The starting design is a 77-residue minibinder that lays two helices against the bacterial urease accessory protein UreE.

Target sequence: MRRATRTLSPGTWNPETAVDQVVLRQVDRHRRRIRLRGEQGTDLLLDLPRTTLLREGEGLVLEDGATVLVRAAPEPLIEISGPPSELLRAAWHIGNRHLPAEMRGDCIRLRADHVIADMLSGLGLSPRALDAPFNPEPGAYAGLVGHSHDHDHGHSHSHDHRRDHGHTHES

Starting binder: MPTVAELRAKLRRVTRRYNRYRRYAELIHIARARPGAADMTRFFRYNQKADAALEEMDEIKIAIWEIEEALEAEAQQ

Folding the sequences together gives this model.
């Protein structure tokens, strides 16, 4: 079992030096400890000191010095397009509901979900299905959640989660 | 020591619990244009429970993996 205990941020290392890559959906890119399998067969345990957001281009550094590239997997999404004023209003309604959303300038992407799509249609928007990587906006409290969540994985988290505003629903 | 079969059964139960809590949190906000304080408390509580269930799922998968690697190592001797 190979173990990754630290990461390298996108743009701070050369991804061509990677020995393998892991292709991960968004839910698997905000973790502390998880089994991962690379596309070329590398079997590794991600074992970080803190829950960490793994971005497209992140490097997972194995204890033996090798690096594994993180890639964002395509996943089922819905997308809203429209003029900037319509997207601004849509973003407000989506944010008010704490729905994870990716803001792309000329469109907004959310996880594919028929109830979410119905809500968006009820707001007068026109959601369209697609498969693409999902990189939702980190919540305003994402750093604070990492602070509280990093103390000890062995004690009760229910008390501390009331103060953690950066969990996955805010990303 | 639990068997792989027992761990897989537990993994299925915890996965159902994760999906339920995540969905409950979502529906609070989808259904309400102006959630109140009680709604927000439930929203954060359900997401907290979903996060804990997700972590438990990961630990079960790691435990299964460790058992399977040990069995493979024995088979190669």
């Amino acid at each position: 079992m190979r173990r990754a205990t630290r990461t390298l941020s996108p743009g701070t290392w050369n991804p061509e030096t990677a020995v393998d890559q892991v292709v991960l959906r968004q839910v698997d890119r905000h973790r502390r400890r998880i089994r991962l399998r690379g596309e070329q067969g590398t079997d590794l345990l991600l074992d970080l000191p803190r829950t960490t957001l793994l971005r497209e281009g992140e490097g997972l550094v194995l204890e033996d010095g090798a690096t594994v590239l993180v890639r964002a997997a395509p996943e089922p999404l819905i997308e809203i397009s429209g003029p900037p004023s319509e997207l601004l209003r849509a973003a407000w309604h989506i944010g008010n509901r704490h729905l994870p959303a990716e803001m792309r300038g000329d469109c907004i992407r959310l996880r594919a979900d028929h109830v979410i799509a119905d809500m968006l249609s009820g707001l007068g928007l026109s959601p369209r299905a697609l498969d693409a990587p999902f990189n939702p906006e980190p919540g305003a409290y994402a750093g604070l959640v990492g602070h509280s969540h990093d103390h000890d994985h062995g004690h009760s988290h229910s008390h501390d989660h009331r103060r953690d505003h950066g969990h996955t629903h805010e990303s | 020591m639990p068997t792989v079969a027992e761990l897989r059964a537990k993994l299925r139960r915890v996965t159902r619990r994760y999906n339920r809590y995540r969905r409950y949190a979502e529906l609070i906000h989808i259904a309400r244009a102006r959630p109140g304080a009680a709604d927000m408390t439930r929203f954060f509580r359900y997401n907290q429970k979903a996060d804990a269930a997700l972590e438990e799922m990961d630990e079960i998968k790691i435990a299964i993996w460790e058992i399977e690697e040990a069995l493979e190592a024995e088979a190669q001797q």

The binder's first helix meets target Arg97 and Val115. Its second runs from target His98 past Arg31 to a strand surface that includes Arg33, Ile34 and Leu45. All structures and binding changes described here are computational predictions rather than experimental observations. Each variant is made from, and compared with, the best design so far, called the working design.

The first variant changes Gln48 to Arg, at a second-helix position with no lasting target contact. Predicted binding is essentially unchanged. Arginine finds no steady partner either, and the edit is not kept.

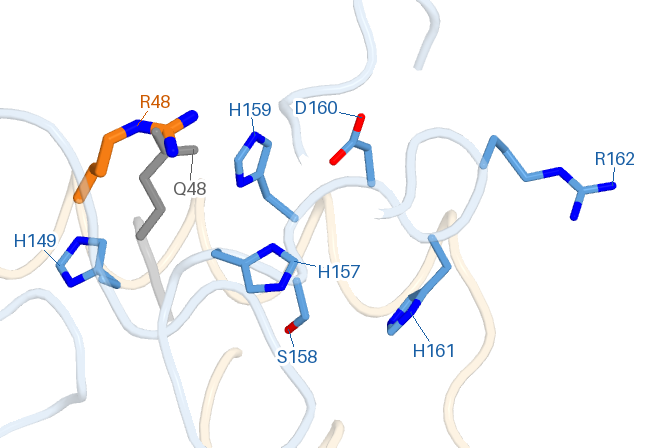
Gln48 to Arg, with the old side chain in gray, the new in orange and target residues, including His149 and Asp160, in blue. In every panel, a dashed line is a polar contact in that particular model; some don't hold up in repeat predictions, and the text doesn't count them.

The next variant combines Leu54 to Phe with Glu55 to Lys in the second helix. Leu54 rests against target Arg31, while Glu55 has no regular partner. The pair is predicted to weaken binding. No reliable pose emerges, so crowding by the ring and repulsion between lysine and this arginine-rich region are only possible explanations.

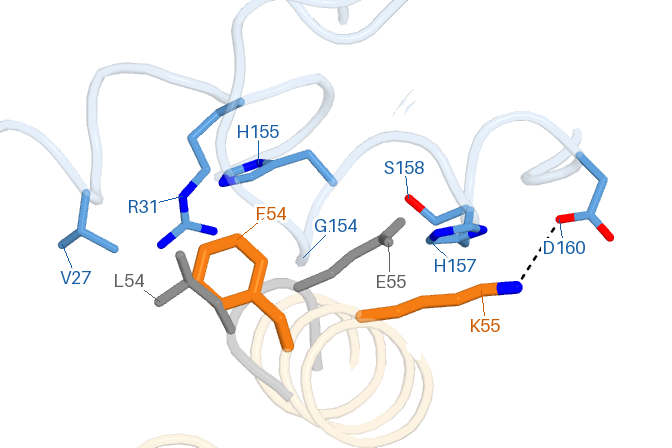
Leu54 to Phe and Glu55 to Lys, with target Val27, Arg31 and His155.

Ile62 to Glu alters a second-helix residue that lies against target Arg33, Ile34 and Leu45. This edit is expected to reduce affinity, and the binder cannot be placed with confidence. A carboxylate probably cannot replace nonpolar packing here, even beside an arginine.

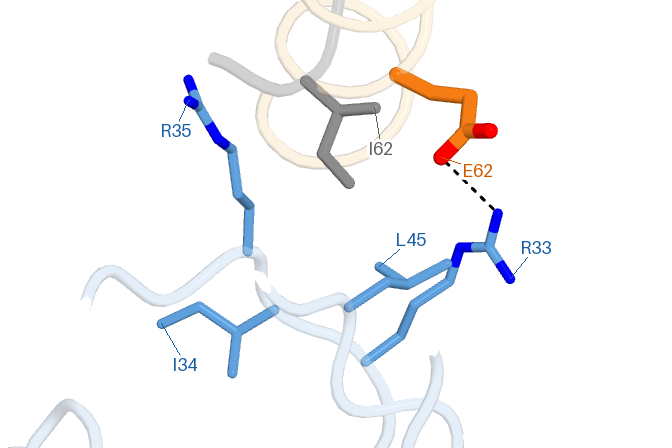
Ile62 to Glu, with target Arg33, Ile34, Arg35 and Leu45.

In the first helix, Glu26 to Arg reverses a charge close to target Asp113. The variant is a far better predicted binder and becomes the working design. Arg26 forms a salt bridge with Asp113, and a shift in pose brings binder Phe44 against target Leu144. Exchanging repulsion for attraction is the likely source of the gain.

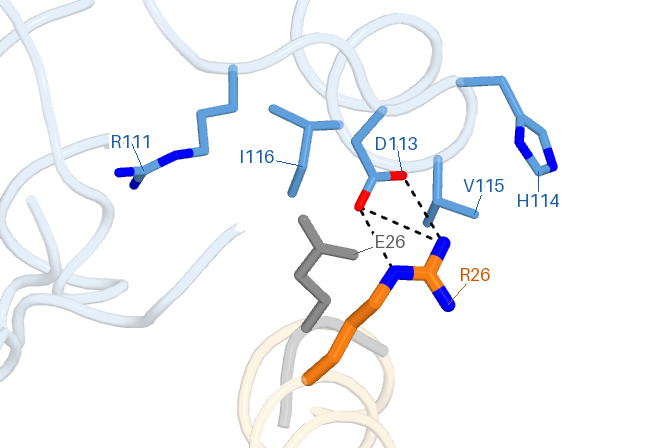
Glu26 to Arg, with target Arg111, Asp113 and Val115.

Ala33 to Ile enlarges a first-helix residue that only grazes target Arg97. The edit is predicted to weaken binding. Isoleucine still just brushes Arg97, while the binder shifts and its Phe44 leaves target Leu144. In this setting, the added bulk apparently finds no useful packing.

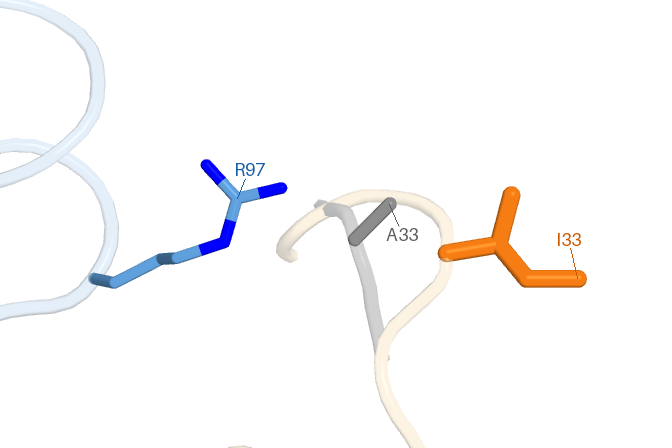
Ala33 to Ile, with target Arg97.

Another variant makes one edit in each helix, Tyr18 to Glu and Asp58 to Asn. Tyr18 hydrogen-bonds to target Arg163, and Asp58 forms a salt bridge with target Arg31 while touching Ile34. The result is a poorer predicted binder. Glu18 has no steady partner, Asn58 keeps only the Ile34 contact, and binder Phe44 loses target Leu144. Either lost polar interaction could contribute.

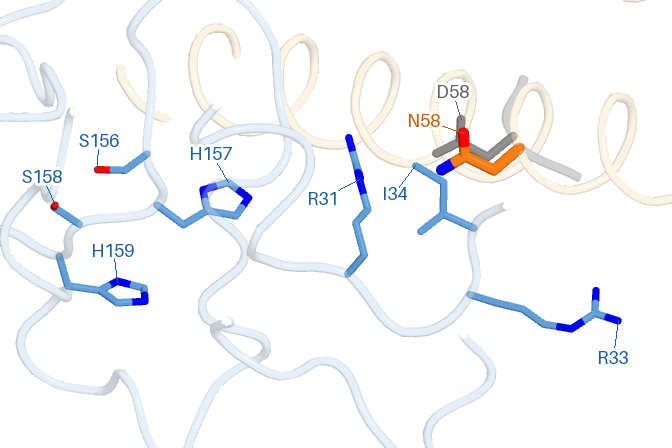
Asp58 to Asn, with target Arg31, Arg33 and Ile34.

Gln48 to Arg is now tried in the design carrying Arg26, where the glutamine still lacks a steady contact. Expected affinity stays about level. The pose moves, but Arg48 again engages nothing consistently, so glutamine remains.

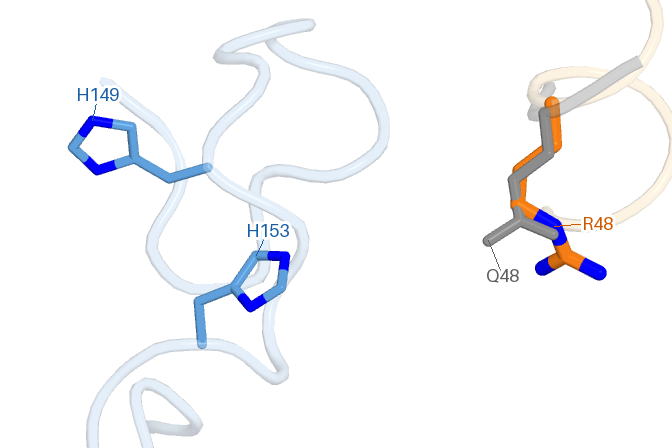
Gln48 to Arg, with target His149 and His153.

Phe44 to Ile and Trp65 to Glu replace two aromatic residues of the second helix. Phe44 touches target Leu144, and Trp65 spreads across target Met1, Arg35, Asp43, Leu44 and Leu45. Together the edits are expected to reduce affinity sharply. Ile44 meets target His155, and Glu65 retains only Arg35, now through a salt bridge. Further bridges link binder Glu55 and Glu59 to target Arg32, and binder Glu69 to Arg35. These charge pairs seem a poor substitute for broad aromatic packing, although neither edit is tested alone.

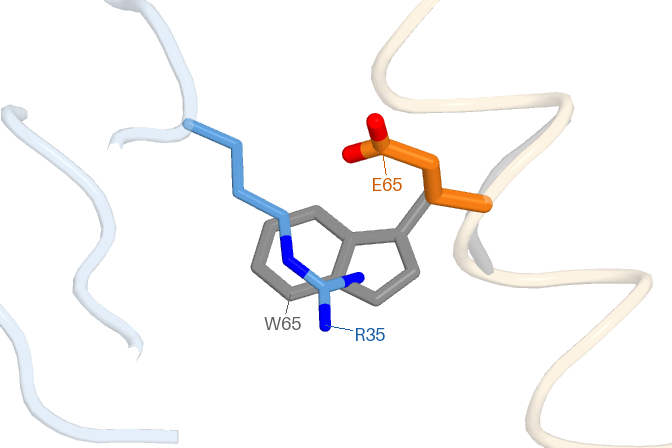
Trp65 to Glu beside target Arg35, with the old binder laid onto the new pose.

In the same helix, Met40 to Val is paired with Ala52 to Leu. The original residues touch target His98 and His153, respectively. This variant is a much poorer predicted binder. It adopts a different pose, with Val40 on target Arg97 and Leu52 on target His149. Shortening one side chain while enlarging the other may spoil the original fit.

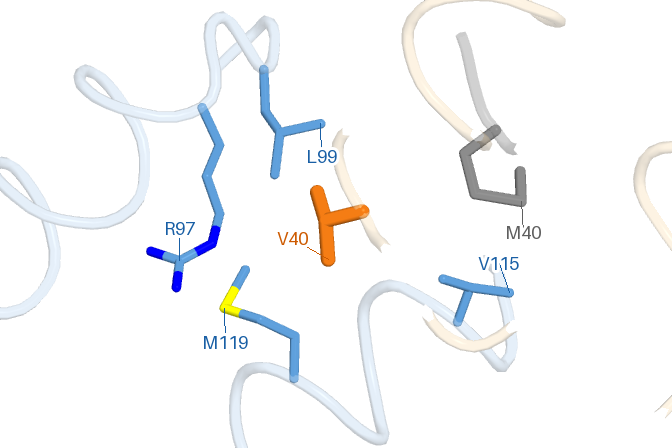
Met40 to Val, with target Arg97, Leu99, Val115 and Met119 and the old binder superimposed on the new pose.

Phe43 to Gln comes with Leu54 to Tyr, also in the second helix. Phe43 leans on target His98, and Leu54 on target Arg31 and Arg163. The combination is predicted to weaken binding greatly, and there is no dependable pose to explain why. Both variants with an aromatic residue at position 54 fare poorly, but each carries another edit.

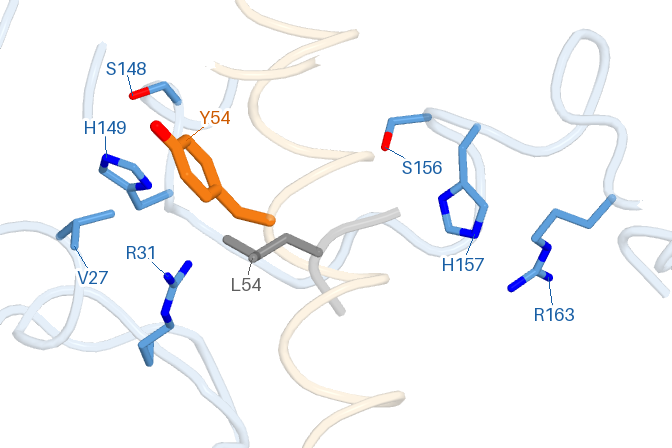
Leu54 to Tyr, with target Val27, Arg31 and Arg163.

Lys61 to Thr changes a second-helix residue with no persistent target contact. The edit is expected to reduce affinity. In the shifted pose, threonine only skims target Arg35, which explains little. Its branched side chain suits a helix less well than lysine does, and that may be the cost.

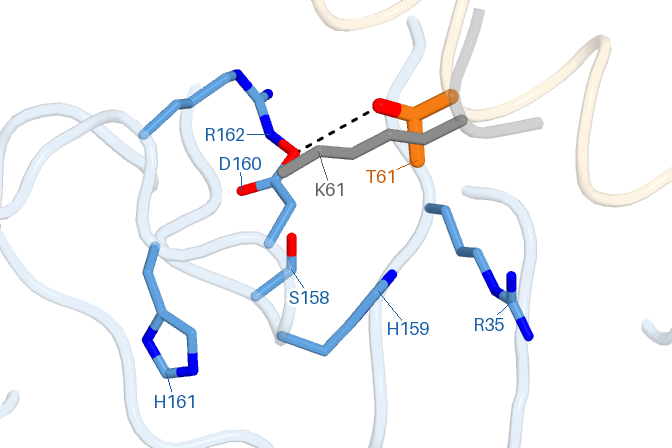
Lys61 to Thr, with target Arg35, Asp160 and His161.

Ala33 to Ile is next combined with Glu59 to Met. Ala33 lightly touches target Arg97, while Glu59, in the second helix, lies along target Arg33 and forms a salt bridge with it. The variant is a far poorer predicted binder. Ile33 gains no real contact, and Met59 keeps the packing without the bridge. Binder Arg26 reaches target Val115, but binder Phe44, Asp58 and Glu66 lose packing contacts. The drop exceeds that for Ile33 alone, suggesting that the charge at position 59 matters.

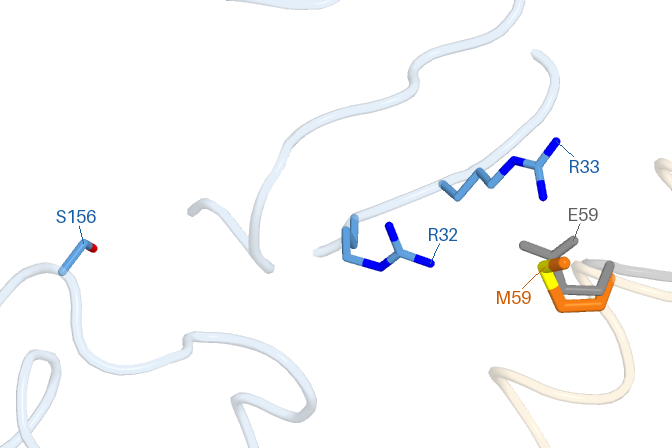
Glu59 to Met, with target Arg32, Arg33 and Ser156.

Lys61 to Gly removes the unpartnered lysine side chain altogether. This is predicted to weaken binding. Gly61 makes no steady contact, and as the binder shifts, its Met40 and Phe43 leave target His98 and its Phe44 leaves Leu144, though contacts form with target Arg97 and Val115. Glycine and threonine both favor helices less than lysine, so a less stable helix could explain both results.

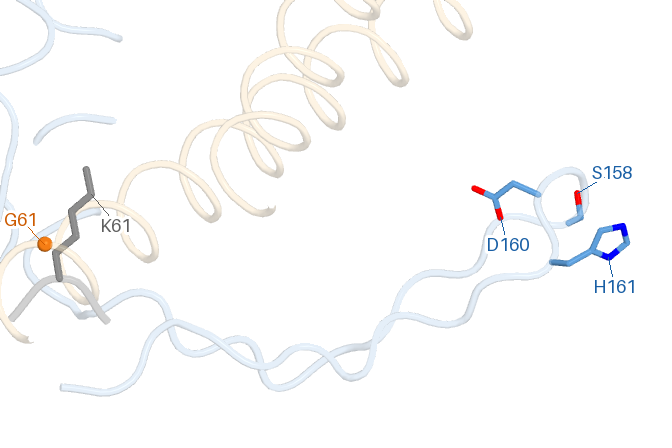
Lys61 to Gly, with target Ser158, Asp160 and His161.

Ala33 to Ile is then paired with Pro35 to Gly, in the loop between the helices. Ala33 and Pro35 make only glancing contact with target Arg97 and Asn96, respectively. The pair is expected to enhance affinity greatly, and both edits enter the working design. Ile33 now nestles against target Leu99, Val115, Ile116 and Met119, and its backbone hydrogen-bonds to Arg97. Binder Arg32 engages target Asn96 and Arg97, while binder His29, Phe43 and Leu54 give up packing against Arg97, His98 and Arg31, respectively. Since Ile33 alone is unfavorable, the more flexible loop probably lets it reach this hydrophobic patch. Gly35 is not tested by itself.

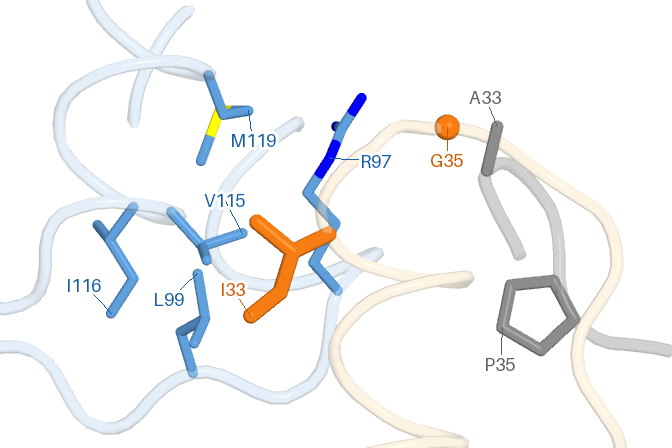
Ala33 to Ile and Pro35 to Gly, with target Arg97, Leu99, Val115, Ile116 and Met119 and the old binder overlaid on the new pose.

Arg22 to Lys alters a first-helix residue that hydrogen-bonds to the backbone of target Asp160 and lies against both Asp160 and the like-charged Arg162. Predicted affinity is about the same, and Arg22 stays. Lys22 holds no steady contact, while binder Leu54 regains target Arg31. That packing, or relief of repulsion, may offset the loss.

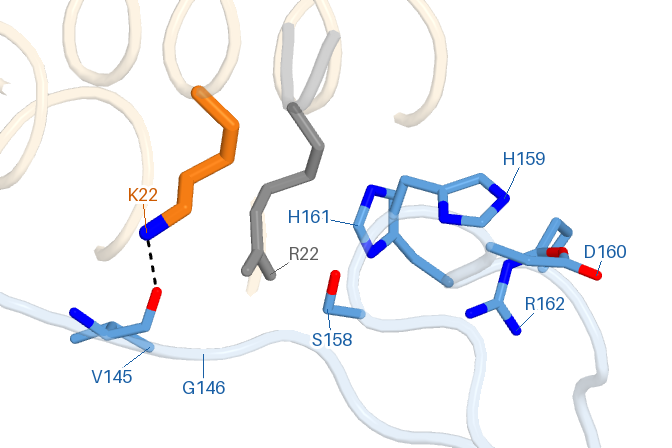
Arg22 to Lys, with target His159, Asp160 and Arg162.

The best design overall carries Glu26 to Arg, Ala33 to Ile and Pro35 to Gly. It is a far better predicted binder than the start, with a confidently modelled interface.

Final binder: MPTVAELRAKLRRVTRRYNRYRRYARLIHIARIRGGAADMTRFFRYNQKADAALEEMDEIKIAIWEIEEALEAEAQQ

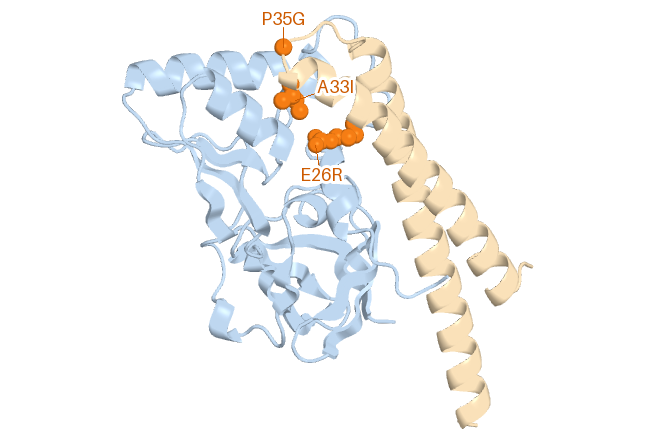
The final complex, with the target in pale blue, the binder in pale orange and side chains that differ from the start as orange spheres.

Against UreE, the predictions favor a binder with a positive side chain at position 26, facing target Asp113, and isoleucine at 33 on the patch around target Leu99 and Ile116, provided glycine at 35 accompanies it. Along the second helix, they favor acidic residues at 58 and 59 for target Arg31 and Arg33, a nonpolar residue at 62 and a broad aromatic at 65 over the target's strands. Met40 and Phe44 cover target His98. Of these second-helix preferences, only the one at 62 rests on a single edit. The predictions argue against acid at 26 or 62, poor helix formers at 61 and, less certainly, aromatic rings at 54.